Researcher: The binder covers a surface where an exposed strand runs beside a helix on the target, a 3-keto-5-aminohexanoate cleavage protein from Actinomycetes.

The target sequence is: MAANQGESGIDDISALLVTRGVGIEACVLSVDDVRAFLRRGGWSRFARLVVEPLEQDPADAIALSTEMEALLATADVGLPELHHGIGTASWTIMRRAVAHGDSIRTGLEDTTVAEDGSVVGSNAELVSAAVSIMRSTAPR

The starting 78-residue minibinder is: NGNRAPVSVKADEKKSRKVEKIIIRLAKELNKKFKKYGVKVDLIIRKTKKGYEYEYQVSAKSKKLIDKIAKVLEKELN

Predicted complex (target, then binder):
């Protein structure tokens, strides 16, 4: 279960969502989301932090992710990170996350366009591409 | 939320290629069988010290459908 940090009522949702083996995810989509997340504290209740920039241009998505991570670094949050982007930026975000040793996510909700610009016909194409990225990119 | 269920498996480097083939096959099968019911399946991957961890997250409109799909994934991956 993901808890969006910019949404009203998020503390109530988080209190209800402890599930076996999964835990609750904290999601940040913007610098403001990160600020709200840091102000609330209690970070250990989350299983992981999901960083999901919504910028469709890859350079803008990277700039946003970089700014969010810099702000997170001002505190000792201590959560594993999961990264995913949208559309064309999905691929750049996934490759960056693998290089950082972070988790990646893919699915048709994230993109219907492949890294080469072709239209994705099935989730299996995305799954295969994510596996390939994970194997071809060395963590730093 | 009860409309989302994870099914995960860890594989060492030796087993990871076999697990990945299963994961790709399952993505095809789930898309073919459940797309019309609004089922969403996302793959999460991370590198571990000894290999990889793969996690399917299944979302659907009903808990009953999620539970059915999660059982299929658990059977195929474990």

Modeller: The binder's second strand pairs with target Ile104 and Thr106, while its first helix lies along the target helix from Asn123 to Arg135. All structures and binding effects here are a model's predictions, not measurements.

Researcher: Asn31, in the binder's first helix, grazes target Leu108 and Ser122. What's N31Q likely to do to binding?

Modeller: Likely nothing. The longer glutamine hydrogen-bonds to the target backbone at Gly121 and Asn123, but packing slips elsewhere, perhaps cancelling the gain. The start remains the working design, against which each candidate is judged.

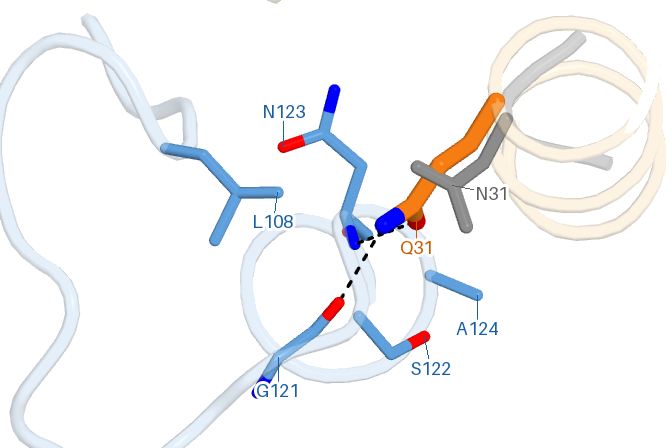
N31Q near target Gly121 and Asn123, with the old side chain gray, the new one orange and target residues blue. Throughout, dashed lines are the polar contacts of just the one model drawn; only those that persist from model to model count as bonds in the text.

Researcher: Binder Gly2, in a loop, has no steady target contact. With G2A, would the complex be more or less stable?

Modeller: About equally stable, by prediction. Alanine only brushes target Met1, probably too little to matter.

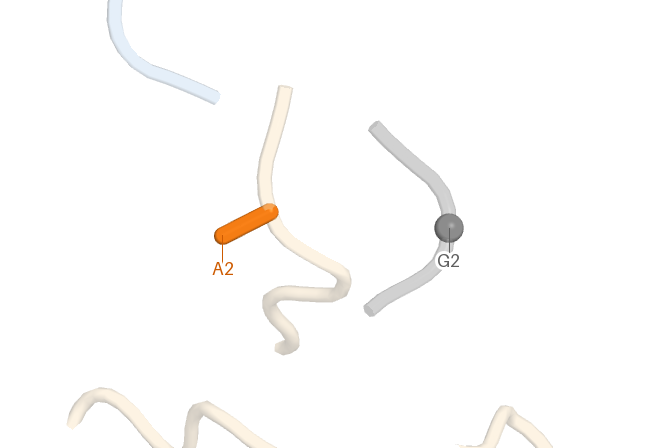
G2A, with no target residue close enough to draw.

Researcher: Lys40, on the binder's second strand, salt-bridges to target Glu109, and Tyr56, on its third, grazes target Val127. Is K40H/Y56D likely to be harmful?

Modeller: Yes, likely very harmful. Histidine loses the bridge, aspartate makes no steady contact, and the binder shifts. Replacing an aromatic with a charge may also unsettle the binder's fold, but either swap could be responsible.

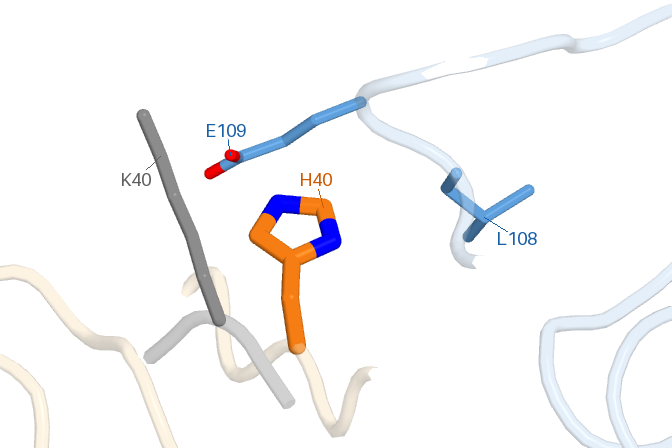
K40H beside target Leu108 and Glu109.

Researcher: On the second strand, binder Leu43 pairs with target Thr106 and packs against Val127, while binder Arg46 rests on target Ser103. Characterise the effect of L43K/R46L.

Modeller: Strongly unfavourable in the prediction, with no reliable placement of the binder. Lysine would bring a charge against nonpolar Val127, a plausible cause, though losing the arginine may contribute.

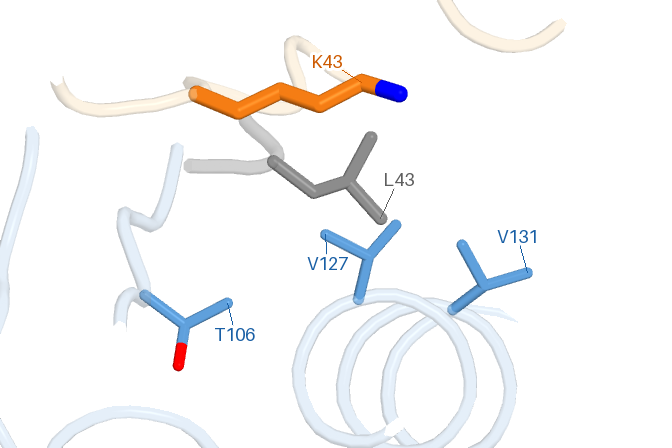
L43K with target Thr106, Val127 and Val131.

Researcher: Binder Ile45 pairs with the backbone of target Ile104 and packs against Ala130, Val131 and Met134. What's I45L likely to do?

Modeller: Likely nothing. Leucine keeps those contacts and adds packing on Ile104. This hydrophobic patch seems to accept either shape.

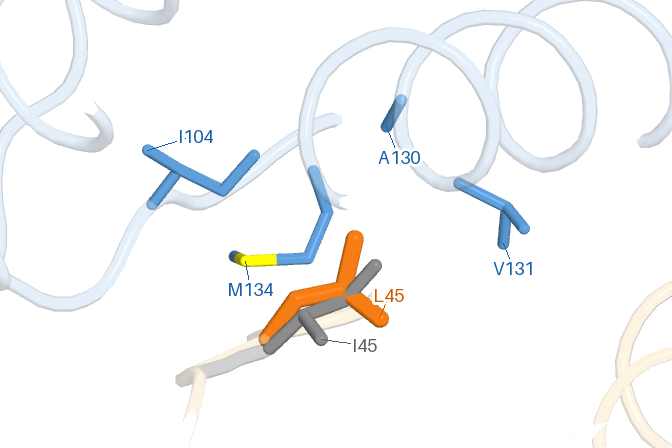
I45L among target Ile104, Ala130, Val131 and Met134.

Researcher: Binder Ile23, in the first helix, grazes target Val127. Binder Asp42, on the second strand, salt-bridges to target Arg105 but sits near negative Glu109. Would I23R/D42Y make the complex more or less stable?

Modeller: Much less stable, the model suggests, and it cannot settle on a pose. Arginine may be unwelcome beside Val127, or tyrosine too bulky.

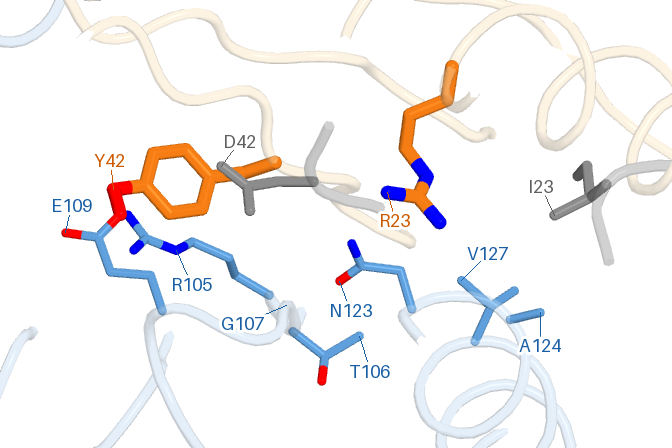
D42Y and I23R near target Arg105, Glu109 and Val127.

Researcher: Starting again from binder Asn31, grazing target Leu108 and Ser122, and binder Asp42, between target Arg105 and Glu109, is N31Q/D42I likely to be harmful?

Modeller: No, likely beneficial, and this becomes the working design. Gln31 makes its hydrogen bonds again, and Ile42 packs against Arg105 and Glu109, although the salt bridges from binder positions 40 and 42 go. Since N31Q alone is neutral, D42I probably matters, alone or in combination. Isoleucine suits a strand and removes the repulsion with Glu109.

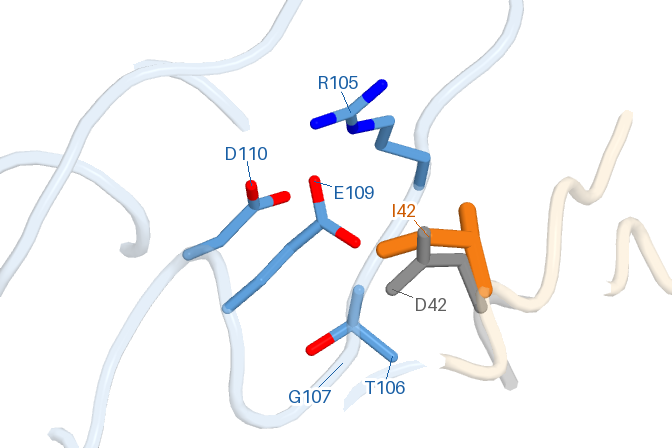
D42I beside target Arg105 and Glu109.

Researcher: Arg4, on the binder's first strand, salt-bridges to target Glu25 but lies near positive Arg105. Binder Ile42 packs on Arg105 and Glu109. Characterise R4N/I42T.

Modeller: Neutral: predicted binding is essentially unaltered. Asparagine loses both attraction and repulsion, which may balance. Threonine, also branched and uncharged, still packs on Arg105. Neither swap is kept.

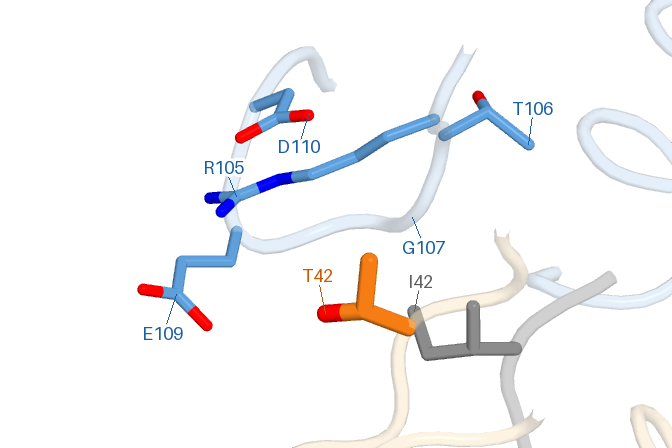
I42T beside target Arg105 and Glu109.

Researcher: In the first helix, binder Glu20 packs on target Val131 and salt-bridges to Arg135, while binder Ile23 grazes target Val127. What's E20R/I23Q likely to do to binding?

Modeller: Likely diminish it sharply, leaving no trustworthy pose. Arginine would face Arg135 with a like charge, the obvious suspect, though losing nonpolar Ile23 could also hurt.

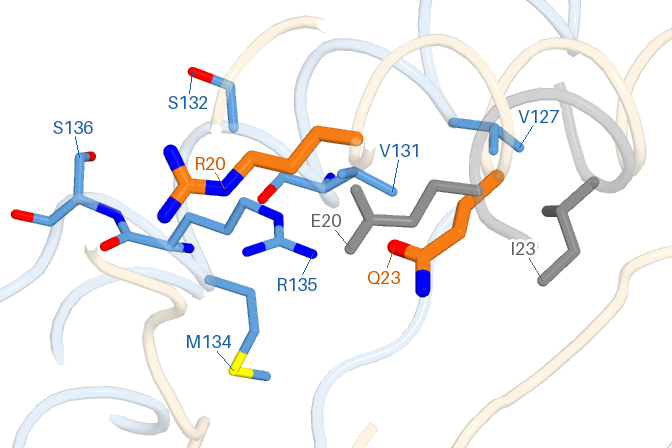
E20R and I23Q, laid onto the earlier pose, near target Val127, Val131 and Arg135.

Researcher: Binder Leu43 pairs with target Thr106 and packs on Val127. With L43M, would the complex be more or less stable?

Modeller: More stable, by prediction, so Met43 joins the working design. It keeps both contacts while the binder shifts, bringing binder Ile23 onto target Val127 and binder Pro6 onto target Gly21. Flexible, nonpolar methionine may let the surfaces settle together.

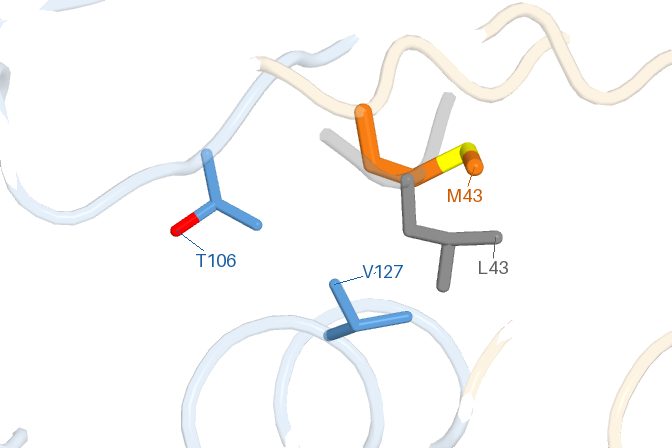
L43M with target Thr106 and Val127.

Researcher: Binder Glu20 touches target Val131 and Arg135, and binder Arg46 rests on target Ser103. Is E20D/R46Q likely to be harmful?

Modeller: Yes, likely harmful. Aspartate keeps the salt bridge and glutamine hydrogen-bonds to target Arg48 and Ser103, but the binder moves and its Ile23 leaves target Val127. The new hydrogen bonds apparently don't make up for what is lost.

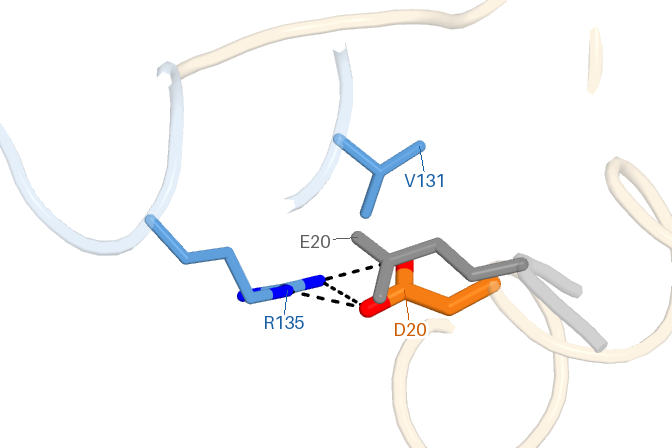
E20D with target Val131 and Arg135.

Researcher: Lys28, in the binder's first helix, only skims target Ala124. Characterise K28Y.

Modeller: Neutral in the prediction. Tyrosine skims Ala124 too, so its ring seems to find little to pack against.

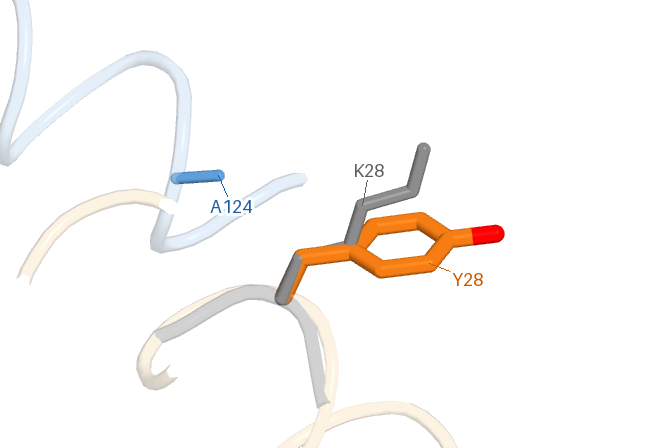
K28Y near target Ala124.

Researcher: Binder Glu20 bridges to target Arg135, and binder Met43 lies against target Thr106 and Val127. What's E20D/M43F likely to do?

Modeller: Likely nothing. Aspartate holds the bridge, and phenylalanine reaches further, to target Ala130 and Val131, but binder residues 23 and 45 lose some packing, so the ring may just displace its neighbours. E20D being tolerated here casts suspicion on R46Q earlier, unless phenylalanine masks a cost. Glu20 and Met43 stay.

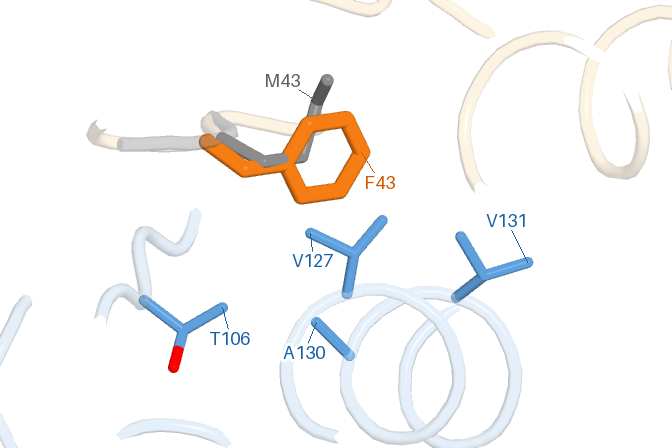
M43F with target Thr106, Val127, Ala130 and Val131.

Researcher: On the second strand, binder Ile44 packs on target Leu82, and binder Arg46 on target Ser103. Would I44M/R46Y leave the complex more or less stable?

Modeller: Far less stable, as modelled. Methionine keeps Leu82, and tyrosine touches target Arg48, Leu82 and Ser103, but the pose shifts and binder Ser16 loses its hydrogen bond to target Arg135. The ring may crowd the strand pairing, though neither swap is isolated.

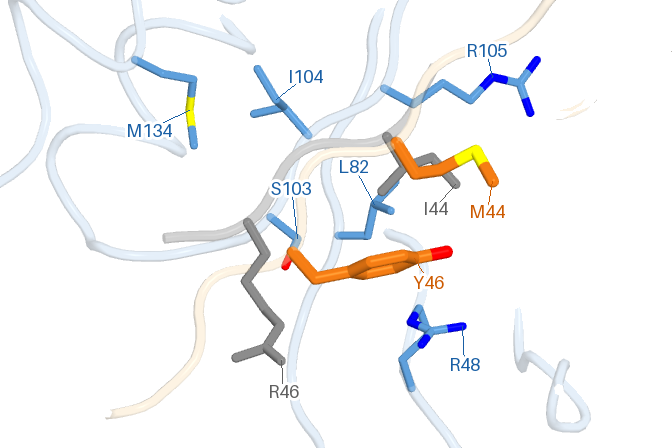
I44M and R46Y near target Arg48, Leu82 and Ser103.

Researcher: Pro6, on the binder's first strand, packs on target Gly21 and Val22. Binder Ile45 sits against target Ile104, Ala130, Val131 and Met134. Is P6S/I45L likely to be harmful?

Modeller: No, likely beneficial, and both swaps enter the working design. Serine merely brushes target Thr19 and Arg20, and leucine gives up Met134, but binder Arg46 now hydrogen-bonds to the backbone of target Gly101 and packs on Asp102. Removing proline may relax the strand. I45L alone is neutral in the starting design, which points towards P6S without proving it.

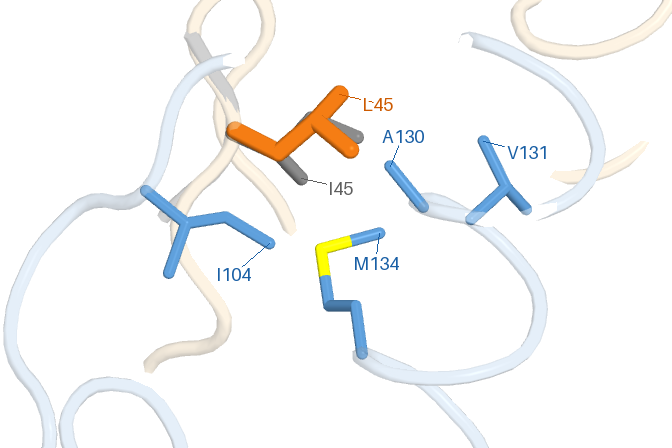
I45L among target Ile104, Ala130, Val131 and Met134.

Researcher: Binder Ser6 brushes target Thr19 and Arg20, while Lys75, in the binder's second helix, has no steady target contact. Characterise S6E/K75V.

Modeller: Strongly unfavourable: predicted binding suffers. Glutamate only grazes target Leu17 to Thr19, and valine stays out of contact. Binder Glu13 and Glu74 lose their bridges to target Arg135 and Arg20, respectively. The local contacts don't explain so large a drop.

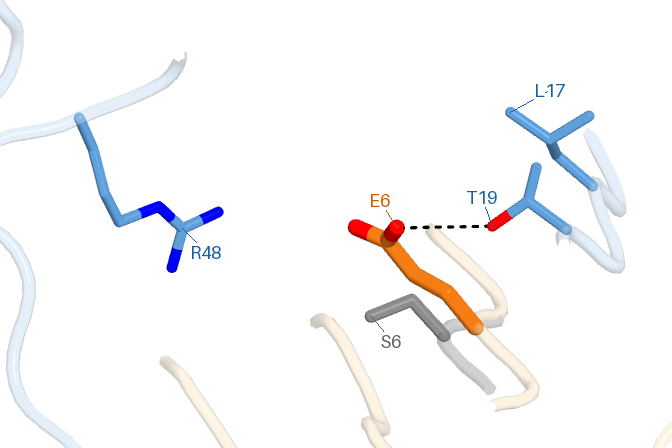
S6E near target Leu17, Thr19 and Arg48.

Researcher: Ala27, in the binder's first helix, packs against target Asn123, Ala124 and Val127. What's A27M likely to do to binding?

Modeller: Likely diminish it. Methionine touches the same residues, but binder Ile23 comes off target Val127. The longer side chain may prop the helices apart.

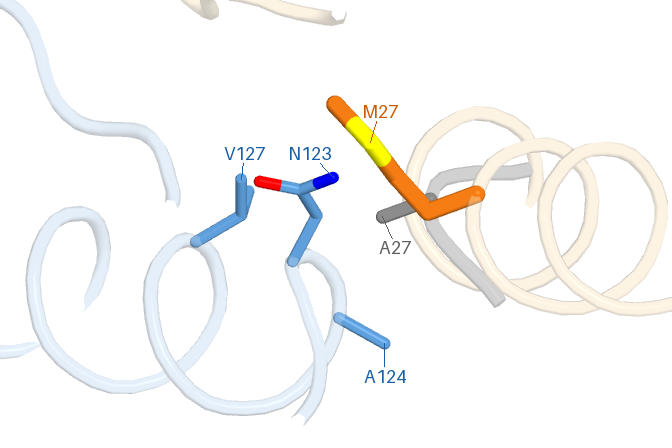
A27M against target Asn123, Ala124 and Val127.

Researcher: Ala5, on the binder's first strand, has no steady target contact. With A5H, would the complex be more or less stable?

Modeller: Expected to be about equally stable. Histidine packs on target Arg20, which loses its bridge to binder Asp67, plausibly an even trade.

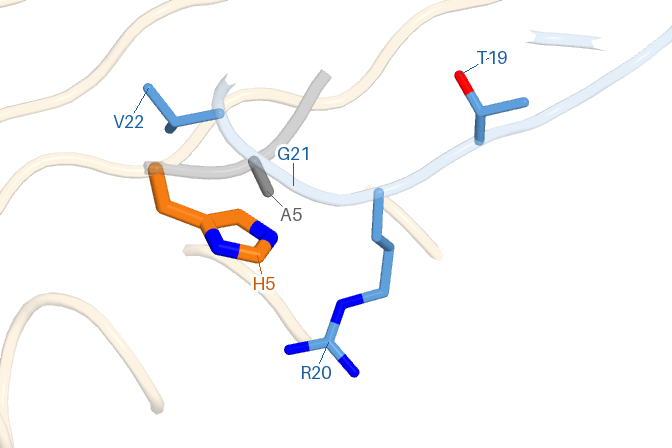
A5H near target Thr19 and Arg20.

Researcher: On that strand, binder Ser6 brushes target Thr19 and Arg20, and binder Ser8 grazes target Leu17. Is S6W/S8W likely to be harmful?

Modeller: Yes, likely very harmful. Trp6 packs on Leu17, but Trp8 finds no steady partner, the pose shifts, and binder Ala27 leaves target Val127. The rings may be too bulky for this edge.

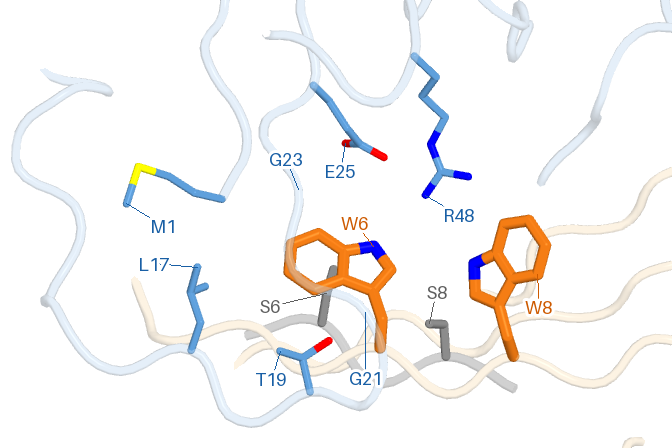
S6W and S8W near target Leu17, Thr19 and Glu25.

Researcher: Which design comes out best overall?

Modeller: The one carrying P6S/N31Q/D42I/L43M/I45L, predicted to bind far better than the start, with a confidently modelled interface.

Its sequence is: NGNRASVSVKADEKKSRKVEKIIIRLAKELQKKFKKYGVKVIMILRKTKKGYEYEYQVSAKSKKLIDKIAKVLEKELN

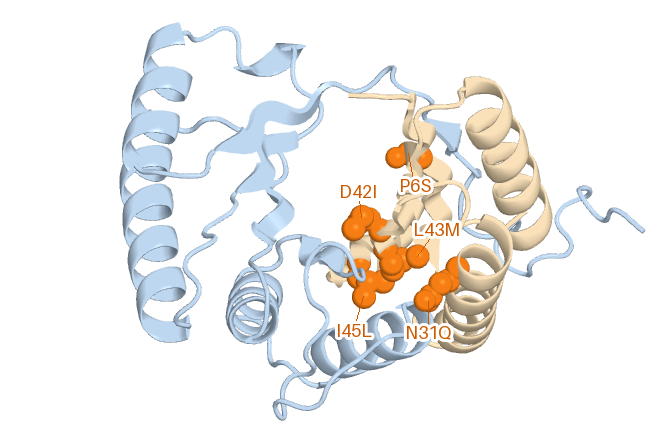
The final complex, with the target pale blue, the binder pale orange and side chains that differ from the start as orange spheres.

Researcher: What does this target want from a binder?

Modeller: The predictions favour a strand that pairs with target Thr106 and Ile104 through binder positions 43 and 45, with nonpolar side chains facing target Val127, Ala130 and Val131. Methionine beats leucine at 43, while leucine or isoleucine serves at 45. Binder position 42 seems to prefer a branched, uncharged residue beside target Arg105 and Glu109. Arg46 looks worth keeping: every candidate replacing it fares worse, though each carries a second swap.

On the binder's first helix, they favour an acid at 20 facing target Arg135, isoleucine at 23 against target Val127, and small alanine at 27. Gln31 adds hydrogen bonds but no predicted benefit alone. On the first strand, the best design has a small serine at 6.

They argue against charge beside target Val127, a positive residue at binder position 20, and bulk at 27 or paired at 6 and 8. Extra contacts are not enough if they disturb the fit of the strand and helix.